User: The target is a BON domain-containing protein from Actinoplanes sp. NBC_00393.

Target sequence: MDDYSDGEDDWEEFDDCSRSLSTDDMIAEVFAASLHGDPHIVGARMRVQVQNRVVILLGSVASVQAHGAMRQRAWDIPGVVDVCNRLSVTPPGDSQTSGPAQ

Starting binder: SVMEEAQKIIKEIEKVIKKAKKKGEGDLVNILEALAKILEDIAKSGDDSEEALKLVLKLAKIFYKLYDEFKNN

A model of the two together, with the target as the first chain:
């Protein structure tokens, strides 16, 4: 007759998780806050998600420089283990402005 | 003012950084230093907008959650 001792292991203990600030939530909030005053977000349409300490950047930025800057900001946040930079670069669609005299 | 509020929070963060270093909480020290740096950047910017104030208060909220968890450990 099987002893069902592993029946106690079937029991999930989600209830012991007090909802302290999760690391992923903290990383996301710190990333968003770090963007204050950053000129690279001008013209950007960006969303951040963080899962398992991986920062996922979605949407678009206005320059290659901004693309690299967002990646670097994500890597600089303590606790980040990887960055999935899915940002596209959409230069200002204003090539018709082509500089101040035009 | 936004600068005054940011500087107040920075000072509290530095106190907790000292305590966290003594307990060997390196991960906490790193994130607290990151929060302090962002608040310093806001304070230096001179941005006194409502948006800047909301950001300072959001960062303060993150800090107080971290501090509460630290105290309860």
């Amino acid at each position: 007759m099987d002893d069902y001792s592993d029946g106690e292991d079937d029991w999930e203990e989600f209830d012991d998780c007090s909802r302290s600030l999760s690391t992923d939530d903290m990383i996301a909030e710190v990333f968003a806050a770090s963007l204050h005053g950053d000129p690279h977000i001008v013209g950007a349409r960006m969303r951040v998600q963080v899962q398992n300490r991986v920062v996922i950047l979605l949407g678009s930025v206005a320059s290659v420089q901004a693309h690299g800057a967002m990646r670097q900001r994500a890597w600089d946040i303590p606790g980040v283990v990887d960055v999935c930079n899915r940002l596209s670069v959409t230069p200002p669609g204003d090539s018709q402005t082509s500089g101040p005299a035009q | 003012s936004v600068m005054e509020e940011a500087q107040k929070i920075i000072k509290e963060i530095e106190k907790v950084i000292k305590k966290a270093k003594k307990k060997g909480e390196g991960d906490l020290v790193n994130i607290l230093e990151a929060l302090a740096k962002i608040l310093e950047d806001i304070a230096k910017s001179g941005d006194d907008s409502e948006e800047a104030l909301k950001l300072v208060l959001k960062l303060a909220k993150i800090f107080y959650k971290l501090y509460d968890e630290f105290k309860n450990n």

Expert: All structures and outcomes here are computed, not measured, so real binding may differ.

User: Binder Ile31, in helix 2, packs against target Met26. After p.Ile31Tyr, how well does the binder bind?

Expert: Probably less well than before. No reliable pose emerges, perhaps because the bulky ring fits poorly here. The starting design remains the running best.

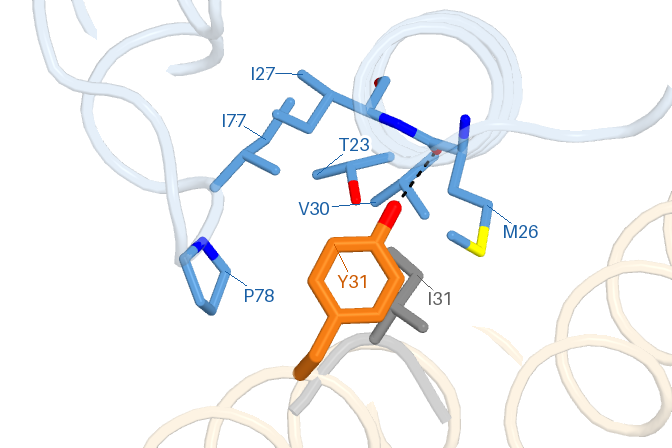
Binder p.Ile31Tyr near target Met26, Val30 and Pro78, with the old side chain gray, the new orange and target residues blue. Dashes in these pictures mark polar contacts in a single prediction; the description keeps to bonds found in a majority of the models.

User: In binder helix 3, Leu59 touches target Ala33, Ile62 touches target Glu29, and Glu69 hydrogen-bonds to target Ser20 and Leu21. Does combining p.Leu59Thr, p.Ile62Val and p.Glu69Asp weaken binding?

Expert: Yes, greatly, the prediction suggests, and the pose is uncertain. All three side chains shrink and may fall short of their partners.

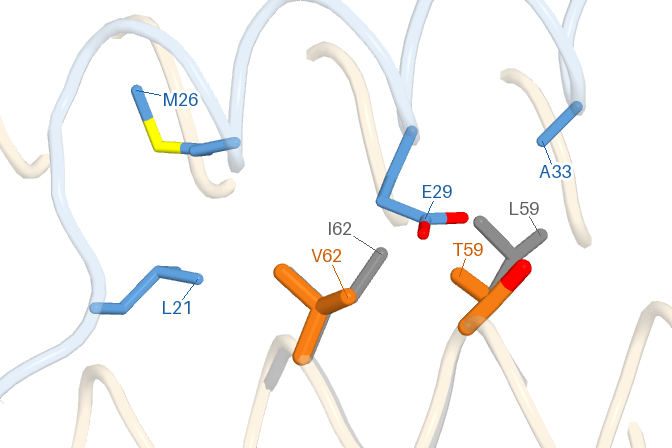
Substitutions p.Ile62Val and p.Leu59Thr, overlaid on the earlier pose, near target Met26, Glu29 and Ala33.

User: Binder Ile42, in helix 2, rests against target His36. Is p.Ile42His an upgrade or a downgrade?

Expert: A large predicted downgrade, with no dependable pose. The target's histidine may need a hydrophobic neighbor rather than another polar ring.

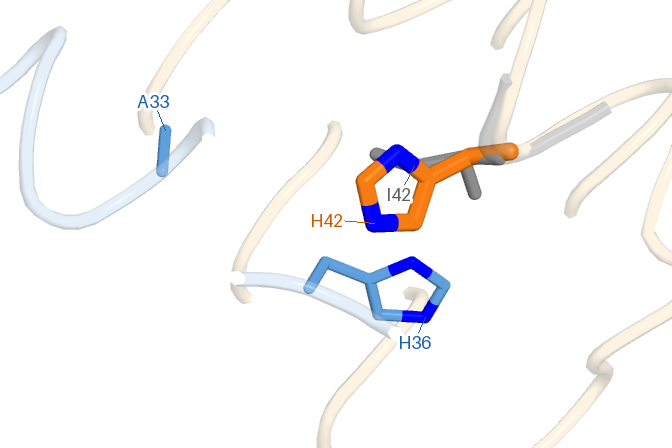
Substitution p.Ile42His, overlaid on the earlier pose, near target Ala33 and His36.

User: Binder Asp27 and Lys61 have no lasting target contacts, and Lys65 just grazes target Leu21. Might p.Asp27Glu with p.Lys61Arg and p.Lys65Gln bind more poorly?

Expert: No; it should bind better, and becomes the running best. Binder Gln65 packs against target Leu21 and hydrogen-bonds to its backbone, while the other two stay unengaged. That bond may help, though three things change together.

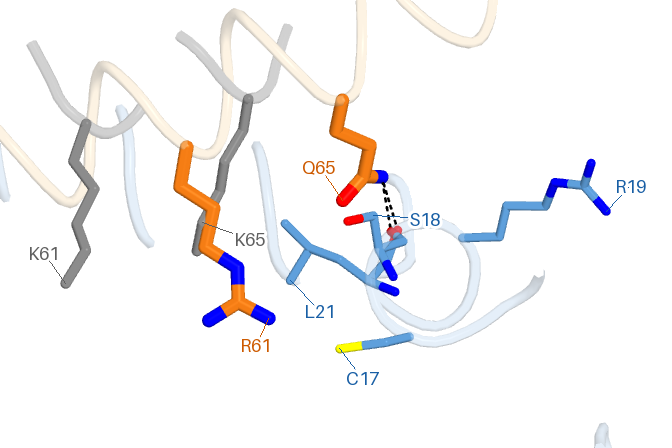
Substitutions p.Lys65Gln and p.Lys61Arg near target Arg19 and Leu21.

User: Tell me what undoing that glutamine alone, p.Gln65Lys, does to affinity.

Expert: It lowers predicted affinity. Binder Lys65 still touches target Leu21 but lacks the backbone hydrogen bond, suggesting that the amide suits this loop. Glutamine stays.

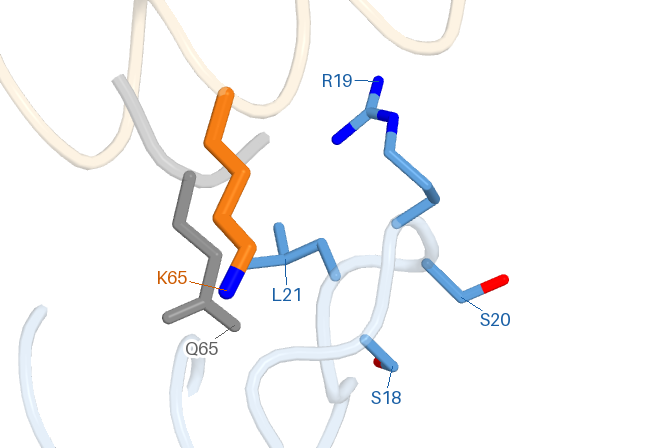
Substitution p.Gln65Lys near target Arg19, Ser20 and Leu21.

User: Binder Ile31 now touches target Pro78, binder loop residue Asp47 hydrogen-bonds to target His36, and binder Leu59 meets target Ala33. How is binding after p.Ile31Lys, p.Asp47Ser and p.Leu59Ile?

Expert: Probably far weaker, and the pose is unresolved. A charge in a hydrophobic patch, a shorter hydrogen-bonding partner or altered branching could each be responsible.

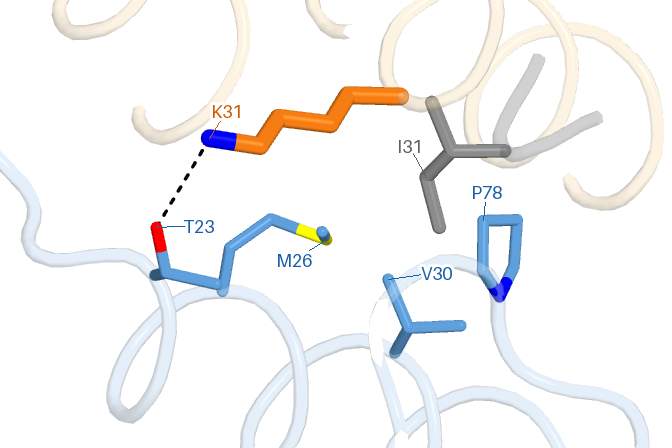
Substitution p.Ile31Lys near target Met26, Val30 and Pro78.

User: Binder Glu27 has no stable partner, Ile38 lies against target Ala33 and Ser34, and Leu66 against target Met26. Do p.Glu27His, p.Ile38Met and p.Leu66Ile weaken binding?

Expert: Yes, sharply, according to the model, which cannot place the binder reliably. Reshaping two hydrophobic contacts may spoil the fit against the target's helix.

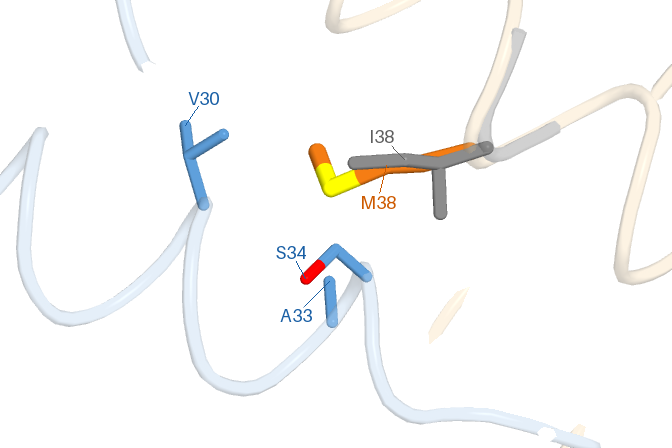
Substitution p.Ile38Met, overlaid on the earlier pose, near target Val30, Ala33 and Ser34.

User: Binder Glu5, in helix 1, makes no steady target contact. Is p.Glu5Lys an upgrade or a downgrade?

Expert: Neither; a predicted sideways move, which is not kept. Lysine makes no contact either, so the charge here probably matters little.

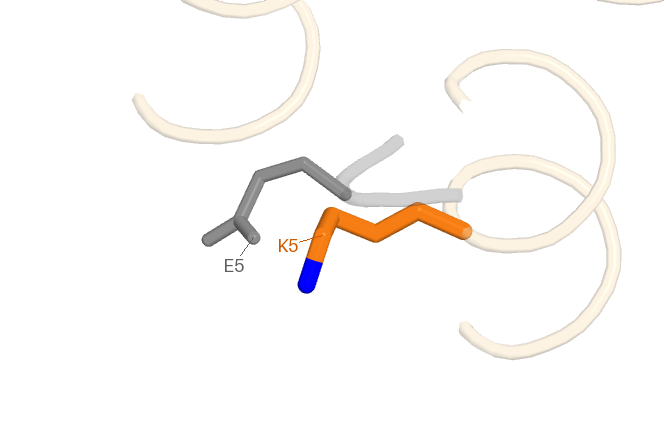
Substitution p.Glu5Lys, with no target residue near enough to draw.

User: Binder Glu27 is unengaged, while Ile42 and Leu66 touch target His36 and Met26, respectively. Might p.Glu27Lys with p.Ile42Asn and p.Leu66Thr bind more poorly?

Expert: Yes, much poorer binding is expected, without a trustworthy pose. Two hydrophobic contact residues turn polar, a plausible cause that agrees with the histidine result at binder position 42.

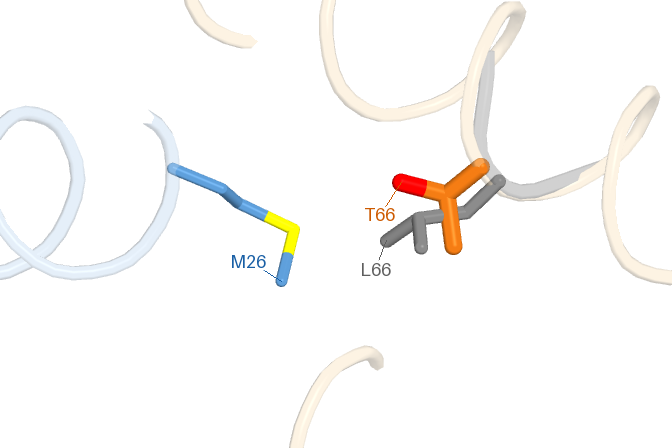
Substitution p.Leu66Thr, overlaid on the earlier pose, near target Met26.

User: Binder Leu55 touches target Ala33 and His36, Lys58 forms a salt bridge with target Glu29, and Ile62 now meets target Met26. Tell me what p.Leu55Ile, p.Lys58Arg and p.Ile62Thr do to affinity.

Expert: They lower predicted affinity steeply and leave the pose in doubt. Threonine may offer the target's methionine too little hydrophobic surface, but no substitution is isolated.

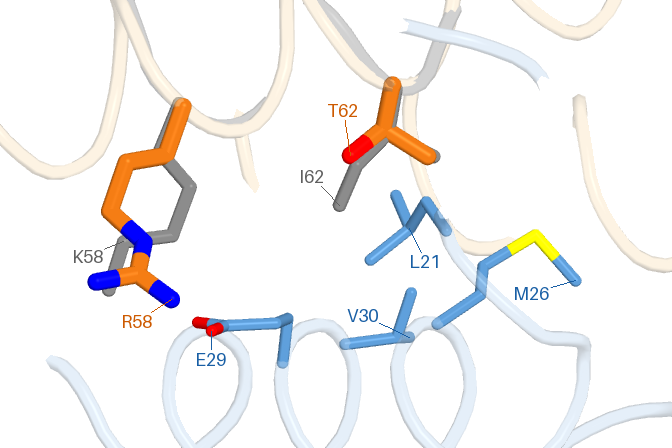
Substitutions p.Ile62Thr and p.Lys58Arg, overlaid on the earlier pose, near target Met26 and Glu29.

User: Binder leucines 55, 59 and 66 together cover target His36, Ala33 and Met26. How is binding after p.Leu55Asn, p.Leu59Gly and p.Leu66Tyr?

Expert: Probably much worse, with no convincing pose. The variant likely dismantles helix 3's hydrophobic face, and glycine may also loosen the helix.

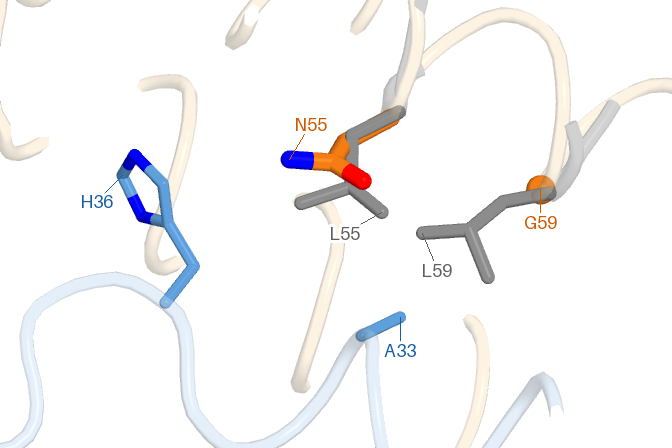
Substitutions p.Leu55Asn and p.Leu59Gly, overlaid on the earlier pose, near target Ala33 and His36.

User: Binder Ile31 and Ala34 flank target Pro78, and Ile42 meets target His36. Do p.Ile31Leu, p.Ala34Val and p.Ile42Asn weaken binding?

Expert: Yes, heavily in the prediction, and no pose is dependable. Valine may crowd the proline, though the polar residue at binder position 42 could be enough.

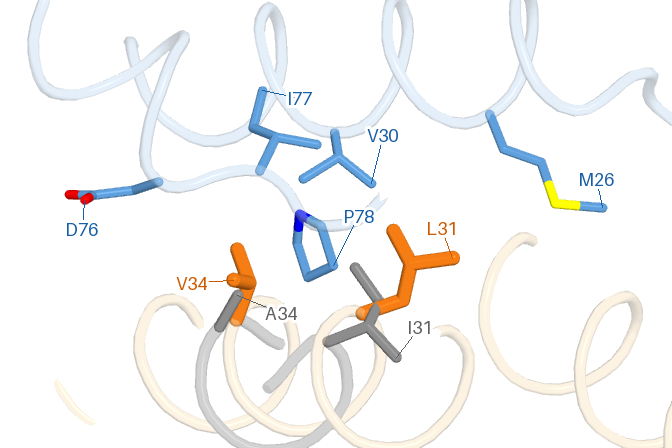
Substitutions p.Ile31Leu and p.Ala34Val near target Met26, Val30 and Pro78.

User: In helix 3, binder Glu51 has no regular partner, and Leu55 touches target Ala33 and His36. Is p.Glu51Phe with p.Leu55Ile an upgrade or a downgrade?

Expert: A predicted upgrade, and the new running best. Binder Ile55 keeps the same partners and Phe51 gains none, so the contacts do not explain it. Isoleucine at 55 is evidently tolerable, despite its earlier appearance in a poor variant.

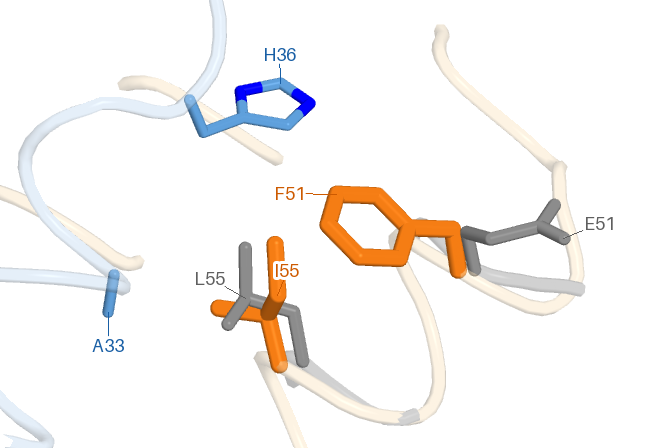
Substitutions p.Leu55Ile and p.Glu51Phe near target Ala33 and His36.

User: Binder Lys58 pairs with target Glu29, Arg61 now touches target Leu21, and Ile62 meets target Met26. Might p.Lys58Arg with p.Arg61Lys and p.Ile62Leu bind more poorly?

Expert: Yes, far poorer binding is expected. The salt bridge survives and binder Leu62 touches target Leu21 and Met26, but binder Lys61 disengages and Leu66 loses target Met26. Those losses may outweigh the added contact.

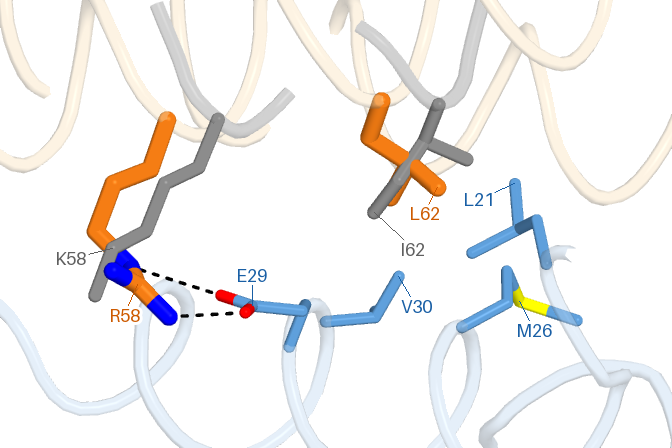
Substitutions p.Ile62Leu and p.Lys58Arg near target Leu21, Met26 and Glu29.

User: Binder Ile62 touches target Met26, while Gln65 contacts target Ser20 and Leu21, including the backbone bond. Tell me what p.Ile62Val and p.Gln65Lys do to affinity.

Expert: They lower predicted affinity greatly. Binder Val62 touches target Met26 and Glu29, and Arg61 picks up target Trp11, but Lys65 lets go of the loop. Losing glutamine probably contributes, as it did alone.

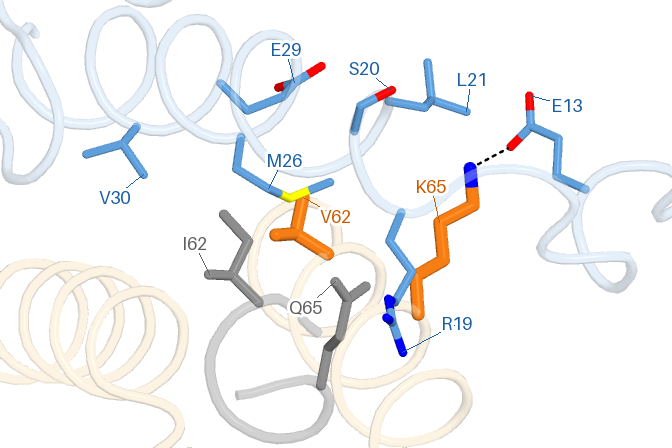
Substitutions p.Ile62Val and p.Gln65Lys near target Ser20, Leu21, Met26 and Glu29.

User: Binder Ile31 now touches both target Met26 and Pro78. How is binding after p.Ile31Met?

Expert: Probably better than before, making this the running best. Binder Met31 retains only target Pro78, so added contacts are not the reason. A flexible hydrophobic chain may settle here more easily than branched isoleucine or bulky tyrosine.

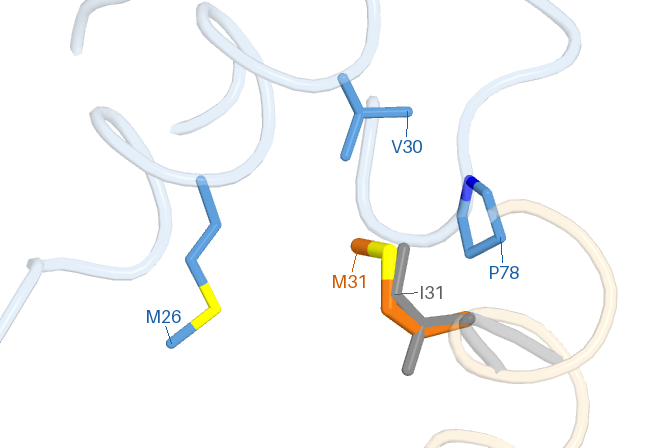
Substitution p.Ile31Met near target Met26, Val30 and Pro78.

User: Binder Asp47 touches and hydrogen-bonds to target His36. Binder Arg61 touches target Leu21 and now bonds to the backbone of target Arg19. Do p.Asp47Tyr and p.Arg61Lys weaken binding?

Expert: Yes, a large loss is predicted, with no reliable pose. Hydrogen bonds at both ends of the interface may be disrupted, though their shares cannot be separated.

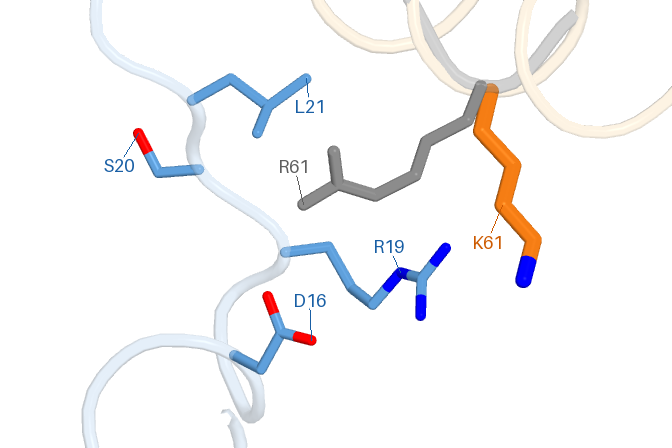
Substitution p.Arg61Lys, overlaid on the earlier pose, near target Asp16, Arg19 and Leu21.

User: Which design is best overall?

Expert: The one carrying p.Asp27Glu, p.Ile31Met, p.Glu51Phe, p.Leu55Ile, p.Lys61Arg and p.Lys65Gln. It is predicted to bind far better than the start, with a confidently modelled interface.

Final binder: SVMEEAQKIIKEIEKVIKKAKKKGEGELVNMLEALAKILEDIAKSGDDSEFALKIVLKLARIFYQLYDEFKNN

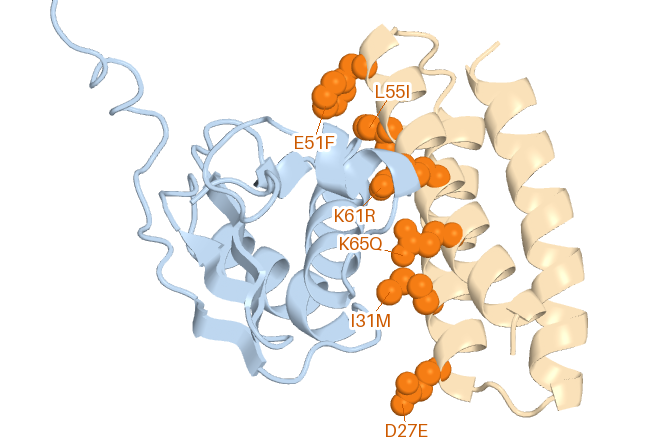
The final complex, with the target pale blue, the binder pale orange and side chains changed from the start as orange spheres.

User: What does this target want from a binder?

Expert: The predictions favor a closely fitting hydrophobic face on binder helices 2 and 3. Binder Ile38, Ile42, Ile55 and Leu59 cover target Ala33, Ser34 and His36, while binder Ile62 and Leu66 meet target Met26. Binder Asn30, flexible Met31 and small Ala34 sit against target Pro78.

Around that face they favor polar anchors: binder Asp47 bonding to target His36, Lys58 pairing with target Glu29, and Arg61 and Gln65 bonding to the backbone of target Arg19 and Leu21, respectively.

They disfavor tyrosine at binder position 31, histidine at 42 and lysine at 65, each tested alone. Making the hydrophobic face smaller or more polar, swapping Ile62 for a similar residue, or replacing Asp47 or Arg61 also looks risky, though that evidence comes from combined substitutions.